# Designing a minibinder against a SUKH-4 immunity protein

Target, a SUKH-4 immunity protein from an unclassified Streptomyces (possibly one domain of it): MQWAFGVEPDTGKVYYVLPGGEAWFANSSIDLWLQTLHHYGRYVSESPILNDPDEHEDEALAELRELAKELKEIDPPAFEGYVGFIWAEFLERWLW

Starting binder, 81 residues: MSEELEEKFYELLSELADKFFEALMKLREAPKNDKEEKEEARKELDKLFKIFELMIKFLNTTDDDEKEKLLEEIEDLYLNN

In silico complex, binder last:
């Protein structure tokens, strides 16, 4: 599946673009987007729990909630309101 | 010069973002008993994390000479897959 990120030129905001052209807000800036990617990737790749979530479902959910808090500290708008759900979707998708 | 550096940076960023999510999906979707595929994905991610750290530094550096050095270092890491 091809997924694309784009930057809105007037605001510097980063959006995630679906194949049909719909864009979902991701992050407030490229700098914060890179920091979010880096933290998300390190956390999920290094966690024994998240690398075997079927055997540790409750612990995996707890780790994802903690990760969400950490990502929100990096870029709070990425997790606020109806526009800040793409990272929550990526986190939930890790389990399924 | 600065415009060319930024243009090159964004071209690399797009390519590396695609590689990042590809490696994450390999890590998550690889069969449990395929430890080699999972470890390969982790090694790729470790390289990408180093590149991301350099890219963040690029965005926060005001010196064009330092930006050029950072891009060269990023390209070296990227080409040494």
């Amino acid at each position: 599946m091809q997924w694309a990120f784009g930057v809105e030129p007037d605001t510097g905001k980063v959006y995630y673009v679906l194949p049909g052209g719909e864009a979902w807000f991701a992050n407030s800036s490229i700098d914060l987007w890179l920091q979010t990617l880096h933290h998300y990737g390190r956390y999920v790749s290094e966690s024994p729990i998240l690398n075997d979530p079927d055997e540790h479902e409750d612990e995996a959910l707890a780790e994802l909630r903690e990760l969400a808090k950490e990502l929100k500290e990096i870029d709070p708008p990425a997790f606020e309101g109806y526009v800040g759900f793409i990272w929550a979707e990526f986190l939930e998708r890790w389990l399924w | 010069m600065s415009e060319e550096l930024e243009e090159k940076f964004y071209e690399l960023l797009s390519e590396l973002a695609d590689k990042f999510f590809e490696a994450l999906m390999k890590l998550r979707e690889a069969p449990k008993n395929d430890k080699e595929e999972k470890e390969e994905a982790r090694k790729e991610l470790d390289k990408l994390f180093k590149i991301f750290e350099l890219m963040i530094k690029f965005l926060n550096t005001t010196d064009d000479d330092e930006k050029e050095k950072l891009l060269e270092e990023i390209e070296d890491l990227y080409l040494n897959n």

The site centres on a helical stretch of the target from I30 to S45. Around it lie the target's N-terminal residues, including the strand F5–V7, a polar patch at N51, D52 and E55, and the aromatics F90 and W94. The binder faces it with its first two helices and the loop between them.

All structures and effects here are computed by a structural model and remain unverified by experiment. Substitutions are always in the binder, and each variant is compared with its parent, the best design so far.

## The helical face and its rim

Q: L24 packs against target Y40 and W94, and M55 against target L34. What do L24→H and M55→S do to affinity?

A: They reduce predicted affinity sharply. H24 meets target F90 instead of its old partners, while S55 still reaches L34. Polar side chains probably cover these hydrophobic surfaces poorly, though either substitution could be responsible.

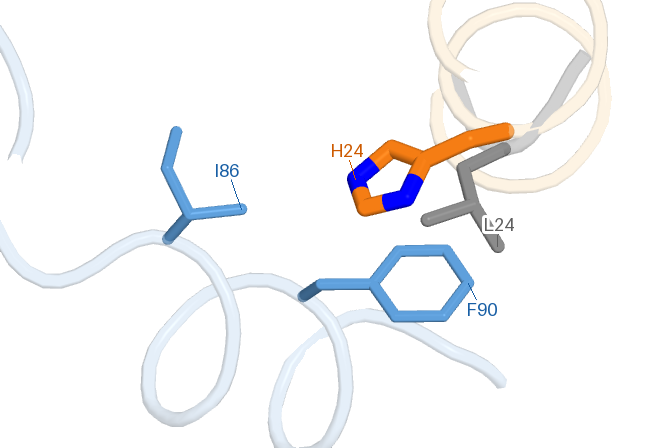
L24→H near target I86 and F90, with the old binder laid onto the new pose, the old side chain gray, the new one orange and target residues blue. Dashes in these pictures mark polar contacts in a single prediction; the text counts only contacts that most of the models share.

Q: F21 rests on target L37 and F90, L27 on S45, K32 pairs with target D52 and E55, and E53 hydrogen-bonds to target H38. Do F21→N, L27→I, K32→P and E53→R damage the interface?

A: Yes, binding likely suffers badly. The model cannot place this variant reliably. Losing the F21 ring from a hydrophobic patch is one plausible cause among several.

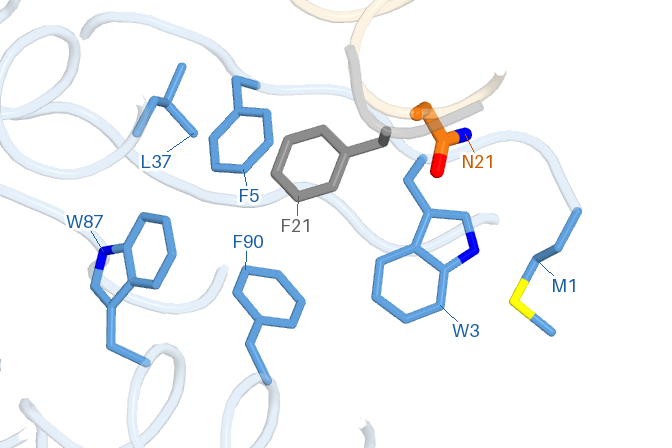
F21→N near target L37, W87 and F90, with the variant laid onto the parent's pose.

Q: L13 nestles among target I30, W33 and L34, and I56 lies against target L34 and Q35. Is the variant with L13→Y and I56→N a stronger binder?

A: No, it is predicted to be far weaker, and no dependable binding mode emerges. Tyrosine may crowd its niche, or asparagine may cover L34 poorly.

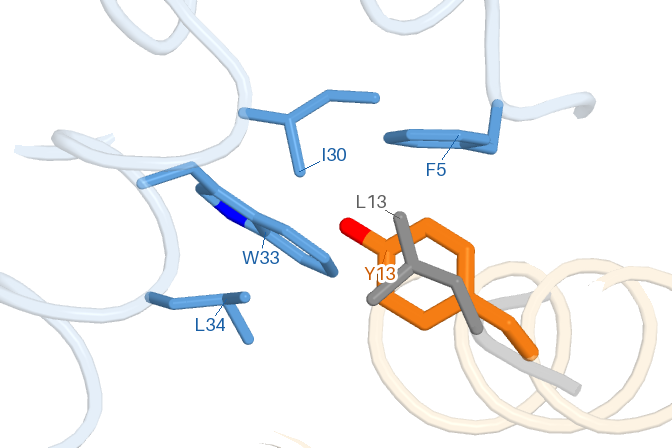
L13→Y beside target F5, I30, W33 and L34.

Q: L45 only grazes target S45. How does L45→Q affect affinity?

A: Predicted affinity drops steeply, and the placement becomes uncertain. So faint a contact does not explain this. The leucine may instead help hold the binder's helices together.

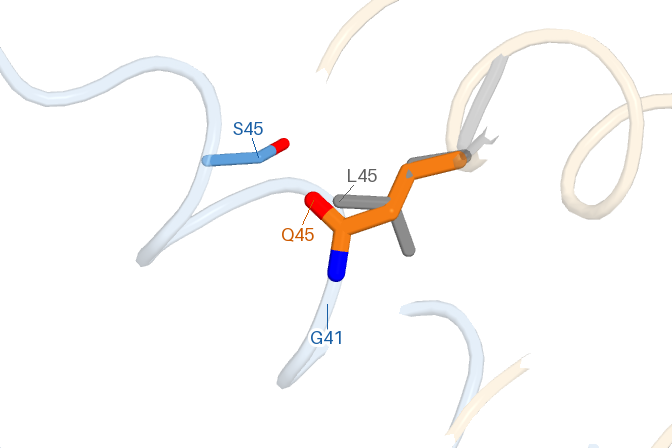
L45→Q near target G41 and S45, with the variant laid onto the parent's pose.

Q: R28 lies against target W94 and hydrogen-bonds to the backbone of W94 and L95. Does R28→D harm the interface?

A: Yes, binding likely suffers greatly, and the model settles on no clear arrangement. Aspartate is short, cannot donate those hydrogen bonds, and may be repelled by nearby acidic target residues.

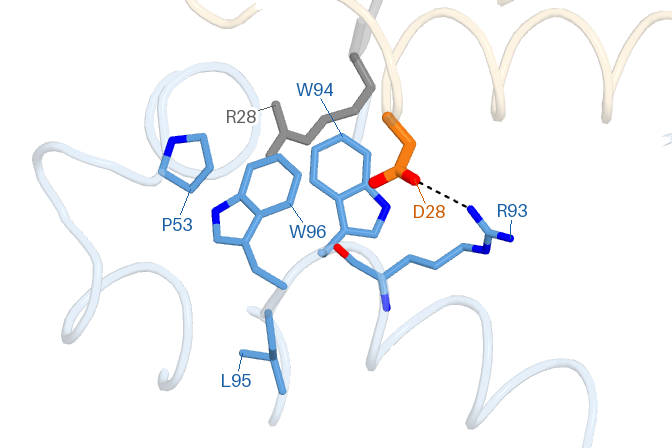
R28→D beside target R93, W94, L95 and W96.

## The loop and the second helix

Q: K32 forms salt bridges with target D52 and E55. Does K32→Q make a stronger binder?

A: No, it is expected to bind about as well. Q32 touches D52 without pairing charges. The bridges probably add little, as is common where water competes for them. The parent keeps K32.

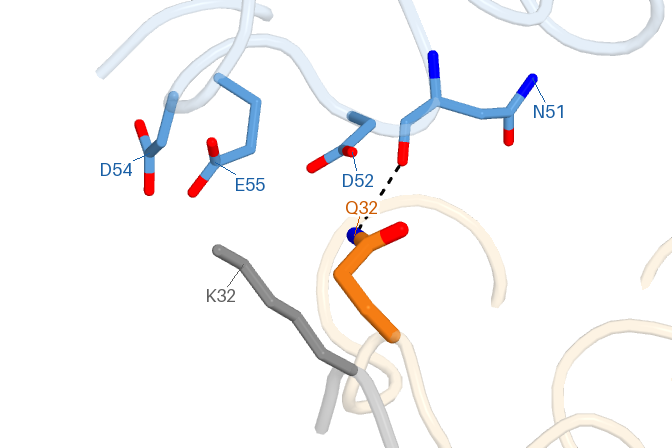
K32→Q near target N51, D52, D54 and E55.

Q: Binder R42 brushes target S45 and N51. What does R42→K do to affinity?

A: It leaves predicted affinity about the same, and the parent stays. K42 makes the same faint contacts, while the bridge from binder K32 to target D52 lapses. Either long, positive side chain seems to serve at this edge.

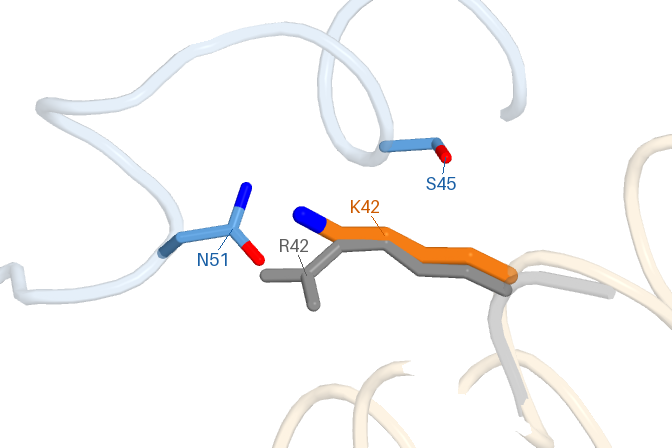
R42→K near target S45 and N51.

Q: I56 packs on target L34 and Q35, N60 hydrogen-bonds to target D31, and L70, in the third helix, has no regular target partner. Does combining R42→K with I56→R, N60→H and L70→I damage the interface?

A: No, it likely benefits binding, and this variant becomes the parent. R56 keeps the packing on L34 and Q35 and adds a salt bridge to D31. H60 only skims D31, and K42 and I70 engage the target no more than their predecessors. Arginine's hydrocarbon stem and charged tip suit a leucine beside an aspartate, making it a plausible, though unisolated, source of the gain.

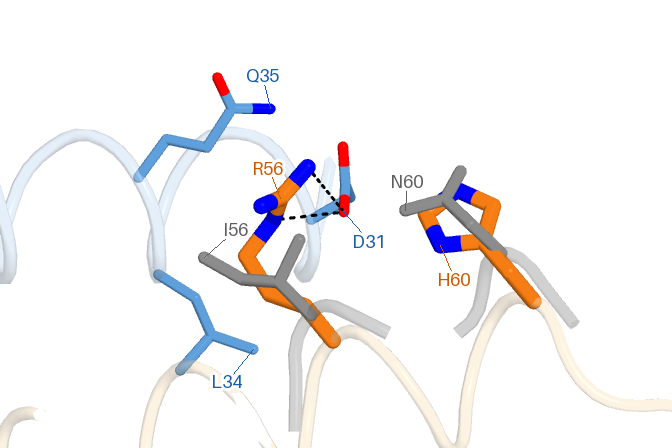
I56→R and N60→H beside target D31, L34 and Q35.

## Across the two helices

Q: L16 lightly touches target L34, while R28 packs on target W94 and bonds to its backbone. Is the variant with L16→K and R28→Q stronger?

A: No, predicted binding is about equal, so the parent stays. K16 makes no lasting contact, and Q28 retains the W94 packing without the hydrogen bond. Set beside R28→D, this suggests that position 28 can spare its positive charge but tolerates a short, acidic side chain poorly.

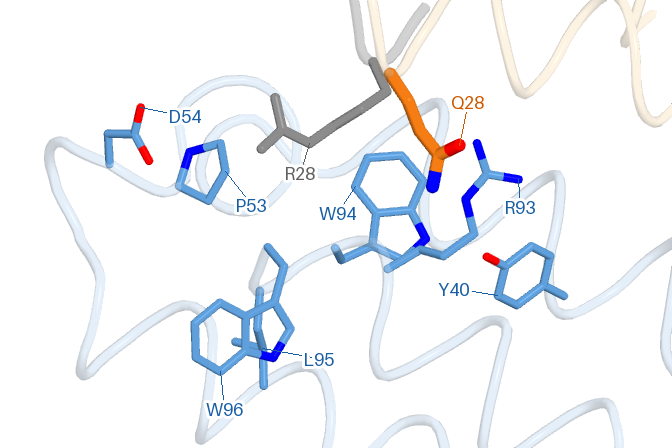
R28→Q near target Y40, R93, W94 and L95.

Q: L27 packs on target S45 and W94, K38 bonds to the backbone of target N51, K42 brushes target S45 and N51, and L59 covers target I30 and D31. What do L27→K, K38→S, K42→N and L59→W do to affinity?

A: They reduce it in the prediction. K27 trades W94 for N51, S38 and N42 fall out of contact, and W59 keeps only I30. The shorter side chains probably cannot reach the rim, but no single cause is isolated.

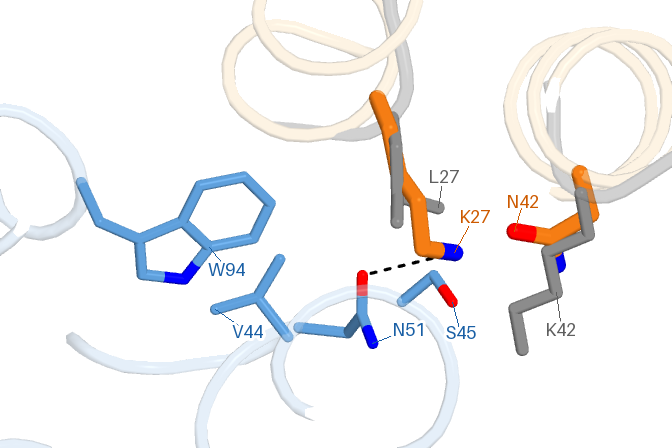
L27→K and K42→N near target V44, S45, N51 and W94.

Q: F20 lies against target L37, Y40 and G41. Does F20→Q damage the interface?

A: No, binding likely benefits, and Q20 is carried forward. It hydrogen-bonds to the backbone of L37, while binder A17 gains packing on target L37 and binder F21 on target Y40. Glycine 41 leaves the target's backbone accessible, and a slim amide probably fits there better than a rigid ring.

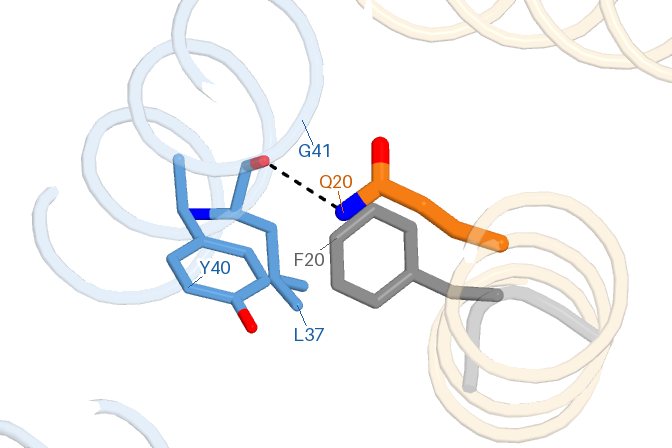
F20→Q beside target L37, Y40 and G41.

Q: F49 spans target H38, G41 and R42, while R56 packs on target D31, L34 and Q35 and pairs with D31. Do F49→E and R56→Q give a stronger binder?

A: No, the model predicts a weaker one. E49 touches only target R42, with no salt bridge, and Q56 only L34. New bridges from binder R28 and K38 to target D54 and D52, respectively, apparently do not repay the lost ring packing and D31 pairing.

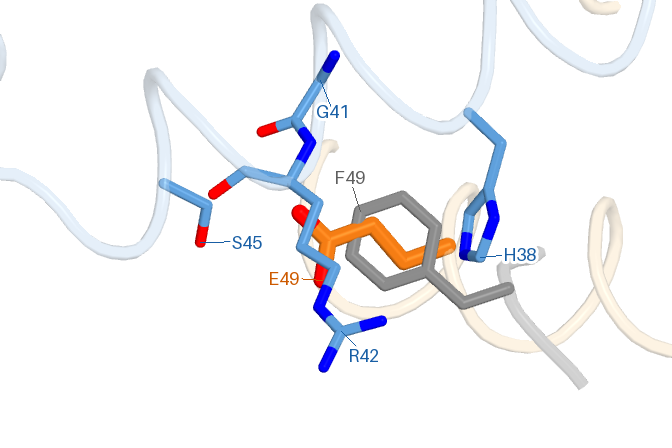
F49→E near target H38, G41, R42 and S45.

Q: L13 now contacts target W33, L34 and L37, and L27 meets target S45 and N51. How do L13→A and L27→R affect affinity?

A: Predicted affinity hardly moves, and neither is kept. A13 retains only W33, while R27 hydrogen-bonds to S45, including its backbone. A loss and a gain may cancel, or both positions may simply be tolerant.

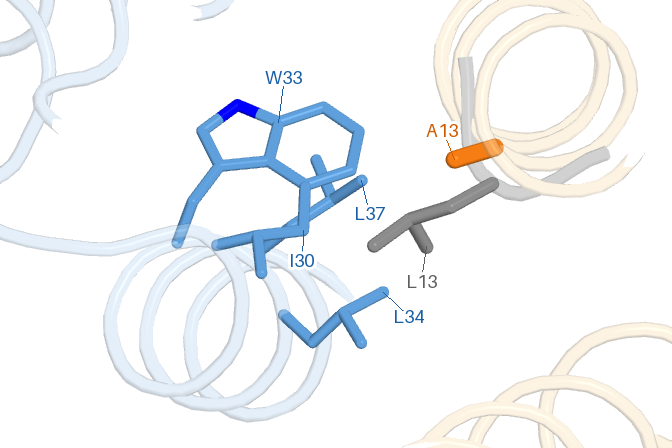
L13→A beside target I30, W33, L34 and L37.

## The strand edge and the central helix

Q: Y10 makes only glancing contact with target I30, as M25 does with target W94. Do Y10→F and M25→E harm the interface?

A: No, they likely benefit binding, and both enter the parent. F10 settles against target F5, G6, V7, I30 and W33, while E25 has no stable partner. Without a hydroxyl to satisfy, the ring can probably enter this hydrophobic pocket, although E25 may also contribute.

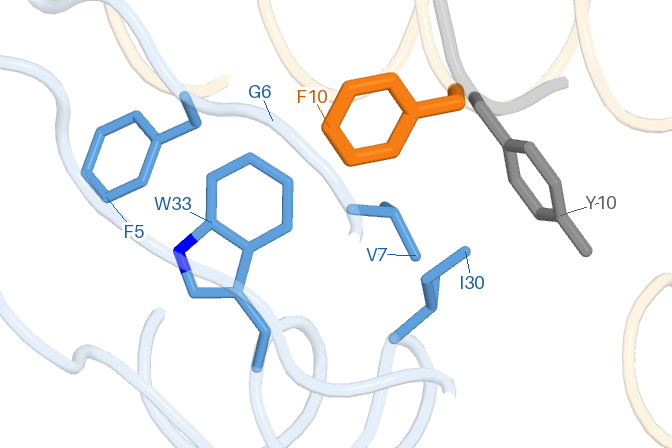
Y10→F beside target F5, G6, V7, I30 and W33.

Q: Q20 bonds to the backbone of target L37 and packs on G41. Is the Q20→F variant a stronger binder?

A: No, it is predicted to be much weaker. F20 packs on target L37, Y40 and G41, but the hydrogen bond disappears and binder F10 loses target G6 and W33. The bulky ring may shift the helix enough to loosen F10, and glutamine is favored in both comparisons.

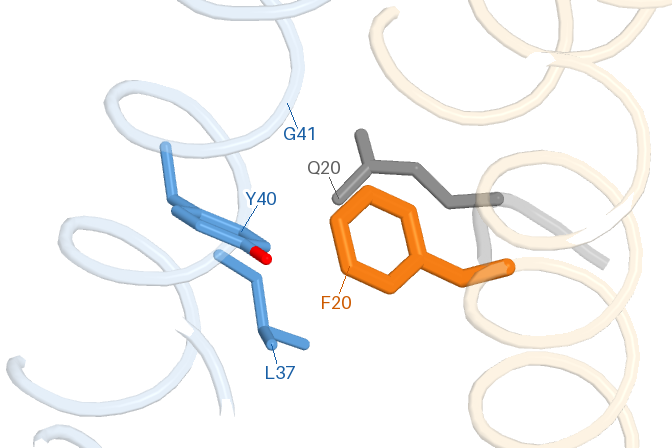
Q20→F beside target L37, Y40 and G41.

Q: F10 fills the pocket by target F5 and W33, L27 meets target S45 and N51, F49 spans target H38, G41 and R42, and F52 covers target L34 and H38. What do F10→L, L27→R, F49→Y and F52→L do to affinity?

A: They cut predicted affinity severely. The binder shifts, L10 merely grazes V7 and I30, and Q20 loses its backbone bond. L52 keeps its partners, while R27 hydrogen-bonds to target N51 and the V44 backbone, and Y49 to the G41 backbone. Those bonds seemingly cannot offset a vacated pocket, though the causes are entangled.

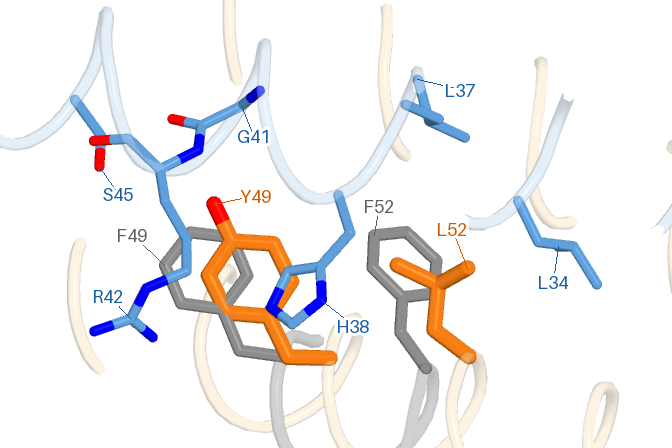
F49→Y and F52→L near target L34, H38, G41 and R42.

Q: F10 packs on target F5, G6, V7, I30 and W33. Does F10→K alone damage the interface?

A: Yes, binding likely suffers heavily, so the parent stays. K10 holds no consistent contact, and binder L13 moves onto target F5 and I30 without rescuing the variant. Burying a charge here is probably too costly, which supports a central role for F10.

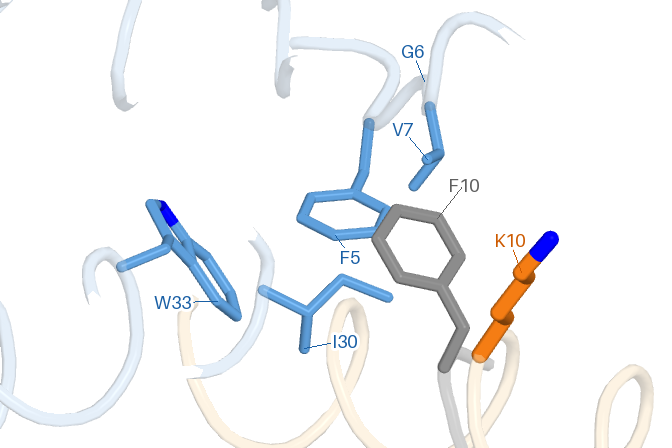
F10→K near target F5, G6, V7, I30 and W33.

## The whole interface

The best design is the variant that introduces Y10→F and M25→E. It also carries F20→Q, R42→K, I56→R, N60→H and L70→I. It is predicted to bind far better than the start, with a confidently modelled interface.

Final sequence: MSEELEEKFFELLSELADKQFEALEKLREAPKNDKEEKEEAKKELDKLFKIFELMRKFLHTTDDDEKEKILEEIEDLYLNN

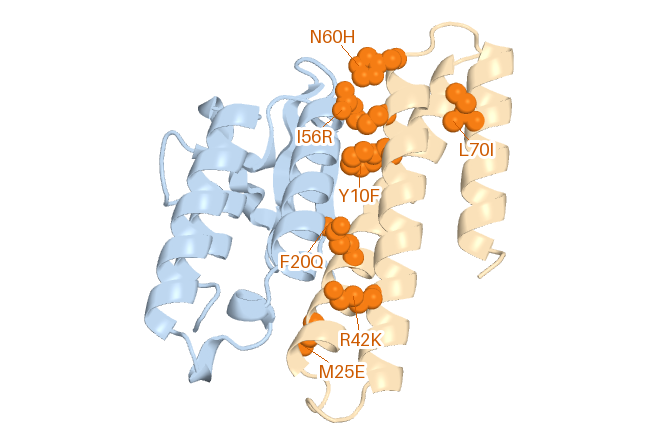
The final complex, with the target pale blue, the binder pale orange and side chains that differ from the start as orange spheres.

The predictions favor phenylalanine at binder position 10, in the pocket between the target's strand and its I30 and W33, and glutamine at 20, bonding to the target's L37 backbone. Around these they favor hydrophobic cover: F21 and L24 on target Y40 and its neighbors, F49 over target H38 to R42, and F52, M55 and L59 along target I30 to H38. Arginine at 56 suits target L34 and D31 together. Support for these surrounding choices comes from contacts and combined substitutions, so it is less certain.

At the rim, the model favors a long side chain at 28 against target W94, accepts glutamine at 32 or lysine at 42, and gives little reward for extra charge pairs. It disfavors lysine at 10, phenylalanine at 20, aspartate at 28 and glutamine in place of L45, along with combinations that turn the hydrophobic face polar.